The target is the phosphopantetheine attachment site from Fontibacillus.

Target sequence: MNNTVYATIEATEIELLKIWRQLLNREVIDTTSNFFTLGCHSLLLVQAIEMIENKFNIRLSFETLLENLTIKDLVTVLHRESNGKVLIHETSNDNKKILNLLSDLDSLED

Starting nanobody, numbered sequentially along the chain: QVQLQESGGGLVQAGGSLRLSCAASGNTSSLYDMGWYRQAPGKEREFVAAIFLDLYTKYADSVKGRFTISRDNAKNTVYLQMNSLKPEDTAVYYCASLGQSYWGQGTQVTVSS

Co-folded model of the target and the binder:
Amino acid sequence: MNNTVYATIEATEIELLKIWRQLLNREVIDTTSNFFTLGCHSLLLVQAIEMIENKFNIRLSFETLLENLTIKDLVTVLHRESNGKVLIHETSNDNKKILNLLSDLDSLED
Amino acid sequence: QVQLQESGGGLVQAGGSLRLSCAASGNTSSLYDMGWYRQAPGKEREFVAAIFLDLYTKYADSVKGRFTISRDNAKNTVYLQMNSLKPEDTAVYYCASLGQSYWGQGTQVTVSS
Repeated sequence: MNNTVYATIEATEIELLKIWRQLLNREVIDTTSNFFTLGCHSLLLVQAIEMIENKFNIRLSFETLLENLTIKDLVTVLHRESNGKVLIHETSNDNKKILNLLSDLDSLED
Repeated sequence: QVQLQESGGGLVQAGGSLRLSCAASGNTSSLYDMGWYRQAPGKEREFVAAIFLDLYTKYADSVKGRFTISRDNAKNTVYLQMNSLKPEDTAVYYCASLGQSYWGQGTQVTVSS
């Protein structure tokens, strides 16, 4: 069973926002702001490359990231690199939590 | 706490060369990304060159092939080698740490025709 799903542009942006919220420990991030203006340094950007590969199964080079320094730019890059078929790798823990909650609710109905 | 001090500016004729230096002092171990910016009179400060992780470099289109950024970690110093200088390169040149907002005070470069 494949635990990946196709992503819209909006879903891709949401996942990138989650990555940058974690990297910067910040809830509000302007998707059009340059990463260095947001306070990133290159070690965080190396970590971002790994997190993007884990989520999307696409490994960006550091040079590509330096040419595309906003979340909006990276959405475009990811969809270009995948010919418009960006895949998101689901985390099994989140899916198990949702399924368990739904299962618990069904048994209470009975 | 980081201090950045530029040097090496001056007056040079078009076609000439200068080498700018940026000496860093203080707690420099977290300066992963260093760059050069410039500001001409009446213009906004603009990006010139950057070096990331002592390895990757990026240049403004206007200086590609003429300018070279480099770094000597033993001296905590970043360099900008400027060749084939043009009058439009006239500006105050600032050294900066990208992401941490440390700036030098600037060094004047004047290129005469």

All structures and outcomes here are computed, not measured, with each mutation judged at the predicted interface.

## Step 1

What do D33W in the binder's CDR1 and F52L in its CDR2 do together?

Result: They are predicted to impair binding severely. In the starting design, D33 hydrogen-bonds to the side chain and backbone of target S42, while F52 lies against target F36, F62 and L66. The variant cannot be placed reliably. Tryptophan cannot reproduce aspartate's bonding, but this pair does not separate the two effects.

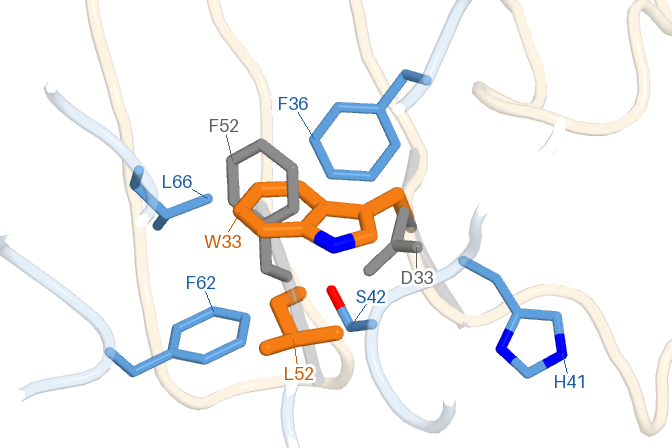
D33W and F52L on the earlier pose near target F36, S42, F62 and L66, with old side chains gray, new ones orange and target residues blue. Here and below, any dashes link polar atoms that lie close in one sampled model; a bond that most other predictions lack is treated as absent in the text.

## Step 2

How does D33S fare with Y56L and K58R in CDR2?

Result: The variant comes out far behind in the prediction, with no dependable pose. Serine may be too short to bond to target S42. The other mutations replace Y56's ring beside target F62 and K58's link to the backbone of target L66, so any could contribute.

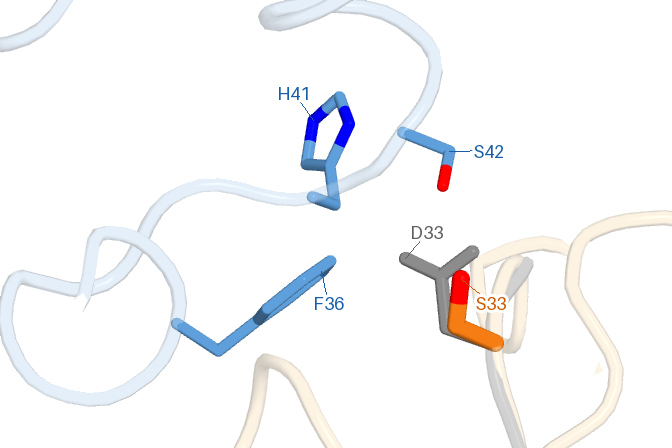
D33S on the earlier pose, near target F36, H41 and S42.

## Step 3

What happens with D33A, K58R and the CDR3 mutation G99S?

Result: The calculation strongly disfavors them, and the binder's placement is uncertain. Alanine has no side-chain oxygen to offer target S42, a plausible cause, though not an isolated one. G99 only grazes target F36, G39 and C40. The starting design remains the running best.

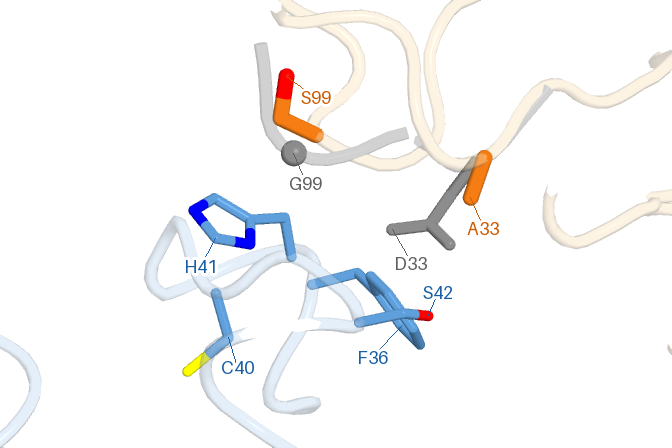
D33A and G99S on the earlier pose, near target F36, C40, H41 and S42.

## Step 4

What does F52L do alone?

Result: The modelled interaction gets stronger, and F52L enters the running best. Leucine keeps target F36 but gives up F62 and L66, and the pose shifts. Binder Y37, in the framework, now hydrogen-bonds to the backbone of F36, and binder F47 and K58 settle against that residue, while binder Y32 leaves target H41 and L43. The smaller side chain may let the nanobody close around F36. This also points to D33W as the likely problem in step 1.

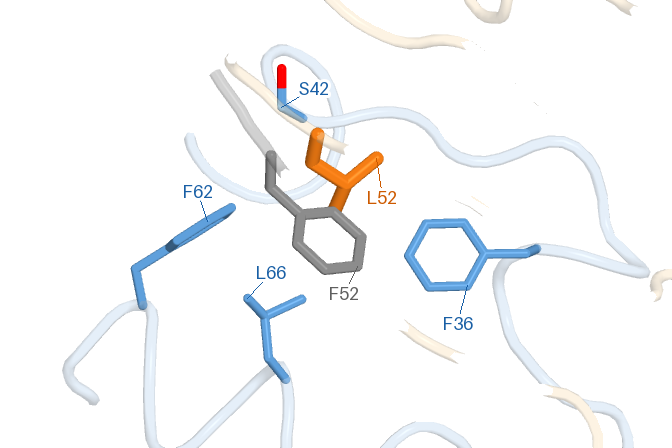
F52L beside target F36, S42, F62 and L66.

## Step 5

What is the effect of D33A and K58R on the new running best?

Result: The pair is predicted to be highly deleterious, leaving no trustworthy pose. D33A again removes the hydrogen bonds to target S42. Before mutation, K58 touches target F36, L66 and L69, bonds to the L66 backbone and forms a salt bridge with E67. Arginine keeps the charge, so alanine seems the likelier cause.

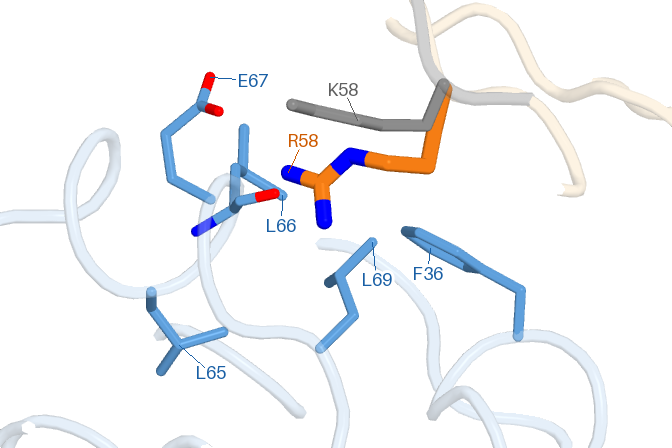
K58R on the earlier pose, near target F36, L66, E67 and L69.

## Step 6

How do D33H, L53H and L98N, one in each CDR, affect the interface?

Result: The modelled interaction gets much weaker, and no pose is convincing. Histidine replaces both the aspartate bonded to target S42 and the leucine resting against it, while polar asparagine replaces the leucine beside target H41. Crowding and lost nonpolar contact could both matter.

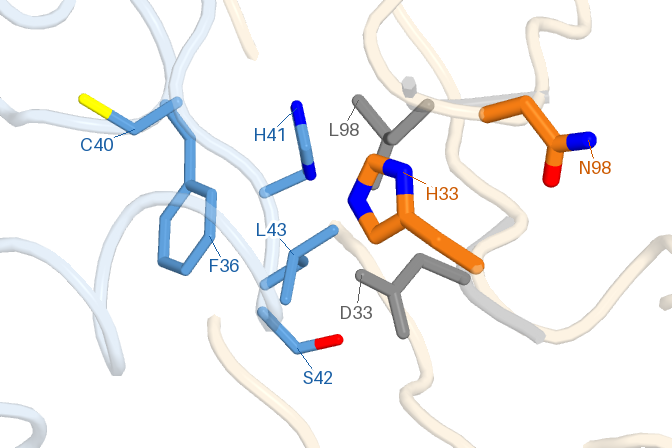
D33H and L98N on the earlier pose, near target F36, H41, S42 and L43.

## Step 7

What follows from L52I, L53V and L98Q?

Result: This combination falls far behind in the prediction. I52 keeps target F36 and adds F62, but the shorter V53 only skims target S42, and Q98 only brushes H41 and L43. Looser packing at binder positions 53 and 98 may outweigh the added contact.

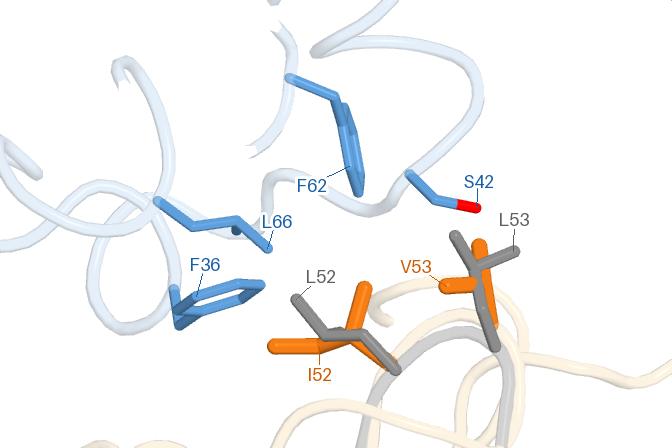
L52I and L53V near target F36, S42, F62 and L66, with the old binder laid onto the new pose.

## Step 8

How does the binder respond to L52M, K58S and L98F?

Result: They are predicted to impair binding. M52 reaches target S42 and L66 as well as F36, and F98 adds F36 to its H41 contact. S58 keeps its hold on target L66, including the backbone bond, but loses F36, L69 and the E67 salt bridge. Binder L53 also leaves S42. These losses may outweigh the gains from the larger hydrophobic side chains.

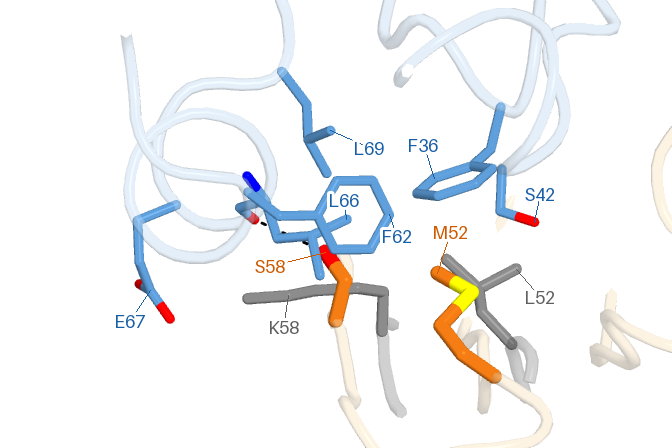
K58S and L52M near target F36, S42, L66 and E67.

## Step 9

What about S29F in CDR1 with L52F and L55M in CDR2?

Result: The calculation heavily disfavors this set and finds no reliable placement. Neither S29 nor L55 has a lasting target contact to lose. Restoring phenylalanine beside target F36 undoes step 4, but the starting design accommodates that residue, so the contacts do not explain so large a drop.

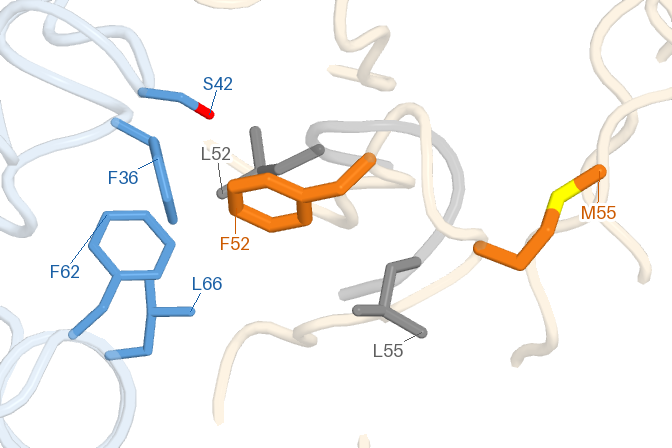
L52F and L55M near target F36, S42, F62 and L66.

## Step 10

What changes with S30D in CDR1 and L98M and S101G in CDR3?

Result: The variant comes out ahead in the prediction, and all three mutations join the running best. M98 lies against target F36, whereas L98 lay against H41. Binder F47 gains a backbone hydrogen bond to target T37, and binder L53 gains contact with F62. Flexible methionine may fit well around the F36 ring. Positions 30 and 101 make no consistent target contact before or after, but indirect contributions remain possible.

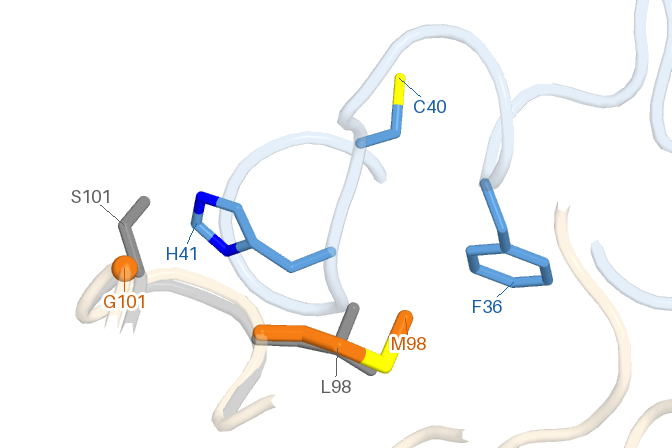
L98M and S101G near target F36, C40 and H41, with the old binder laid onto the new pose.

## Step 11

What does D33T do by itself?

Result: It is predicted to be strongly deleterious, with no dependable pose. Threonine can hydrogen-bond, but it is branched and uncharged. Because it is the only mutation, it suggests that the bonds to target S42 need more than a small polar side chain.

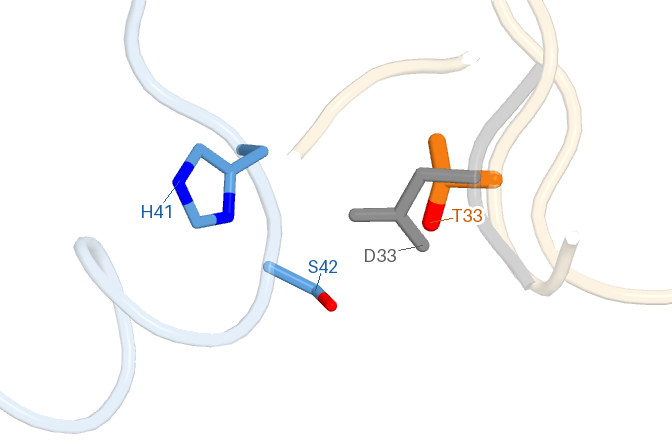
D33T on the earlier pose, near target H41 and S42.

## Step 12

How do K58R and G99L perform together?

Result: They are predicted to improve binding, and both are carried into the running best. L99 rests against target H41, which glycine only grazed. R58 keeps its contact and backbone bond with target L66, but loses F36 and the E67 salt bridge. The new packing at H41 is a plausible source of the gain, though neither mutation is tested alone. Arginine's acceptance here further implicates position 33 in steps 2, 3 and 5.

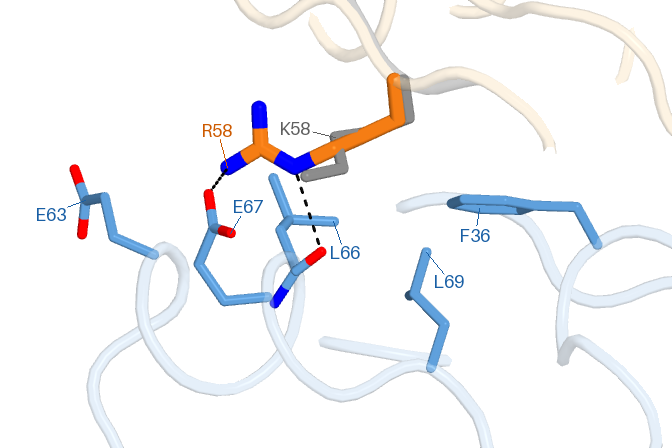
K58R beside target F36, L66, E67 and L69.

## Step 13

What comes of D33L, L52F and Y56H?

Result: The modelled interaction weakens sharply, and the pose is unresolved. Leucine is close to aspartate in shape but cannot bond to target S42 through its side chain. L52F reverses an earlier gain, replacing a leucine that now touches target F36 and L66. Y56H shortens a residue that lies along target F62, E63 and L66 and hydrogen-bonds to E63. All three could contribute.

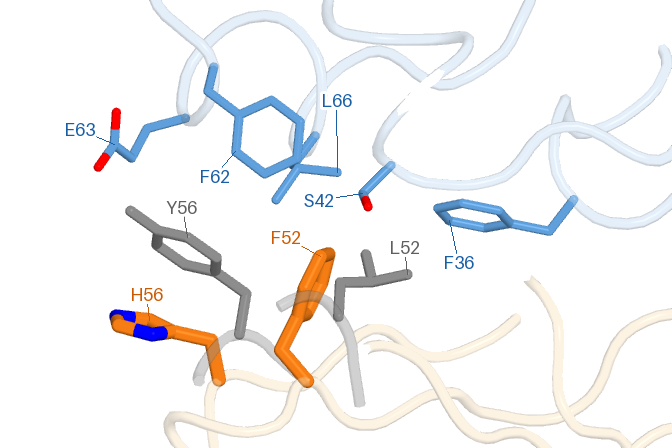
Y56H and L52F on the earlier pose, near target F36, F62, E63 and L66.

## Step 14

How does D33L fare when paired with R58P?

Result: The pair is strongly disfavored by the calculation, which cannot place the binder with confidence. Leucine again lacks the oxygens that engage target S42. Proline cannot donate a hydrogen bond to the backbone of target L66, and may also distort the binder's own strand.

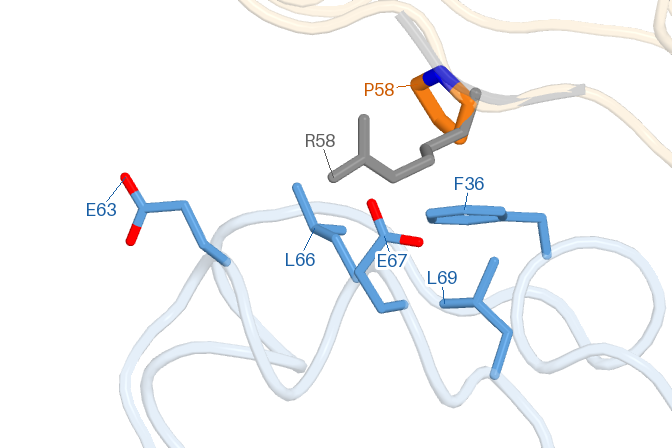
R58P on the earlier pose, near target F36, L66, E67 and L69.

## Step 15

What do R58Y and L99Y do?

Result: They come out far behind in the prediction. Y58 keeps the backbone bond to target L66 and adds contact with F36 and L69, while Y99 touches target L43 as well as H41. The only contact lost is between binder F47 and target N34. The rings may fit awkwardly, but the contacts do not account for the size of the decline.

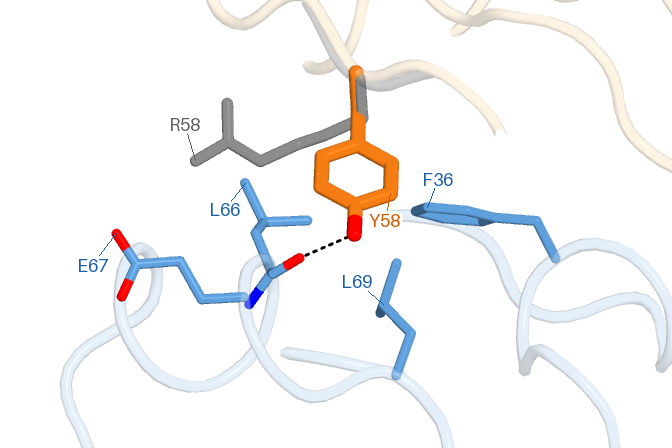
R58Y near target F36, L66, E67 and L69, with the old binder laid onto the new pose.

## Step 16

What is the effect of D33Q alone?

Result: It is predicted to impair binding greatly, and no credible pose emerges. Glutamine is polar, but longer than aspartate and uncharged. As with threonine, the outcome suggests that target S42 calls for aspartate's particular reach, its charge, or both.

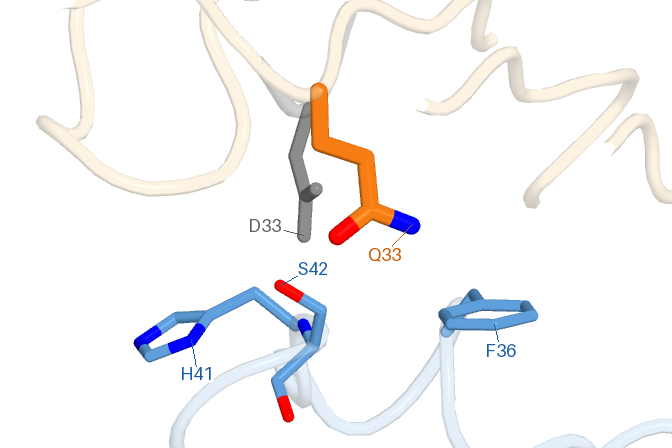
D33Q on the earlier pose, near target F36, H41 and S42.

## The final design

The overall best is the design from step 12, carrying S30D, F52L, K58R, L98M, G99L and S101G. It comes out far ahead of the start in the prediction, and its interface is modelled with confidence.

Final sequence: QVQLQESGGGLVQAGGSLRLSCAASGNTSDLYDMGWYRQAPGKEREFVAAILLDLYTRYADSVKGRFTISRDNAKNTVYLQMNSLKPEDTAVYYCASMLQGYWGQGTQVTVSS

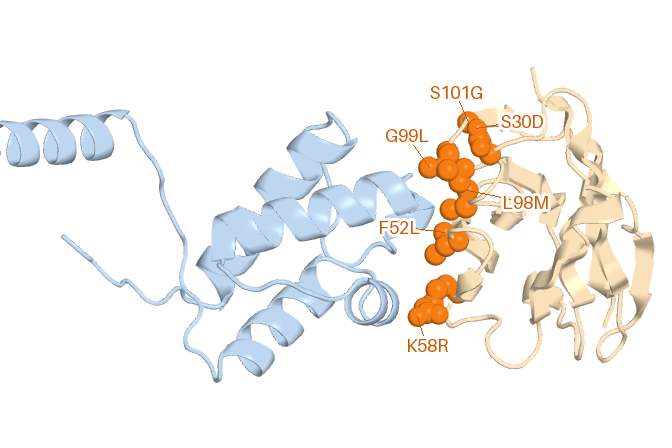
The whole final complex, with the target pale blue, the binder pale orange and side chains that differ from the start as orange spheres.

## What this target wants

Above all, the predictions favor aspartate at binder position 33, bonded to the side chain and backbone of target S42. Every variant replacing it loses a reliable pose, including the single mutations to threonine and glutamine.

They also favor a hydrophobic cradle around target F36, in a helix, formed by binder Y37, F47, L52 and M98. At position 52, leucine is preferred to the larger phenylalanine. Binder L53 and Y56 cover target F62, with Y56 also bonding to E63. Position 58 suits arginine or lysine bonded to the backbone of target L66, and the E67 salt bridge appears dispensable. Leucine at 99 covers the target's loop residue H41.

The calculations argue against replacing D33 and, less certainly because the mutations come in groups, against polar residues at 98, shortening L53, or tyrosines at both 58 and 99. Extra contacts alone do not ensure stronger predicted binding.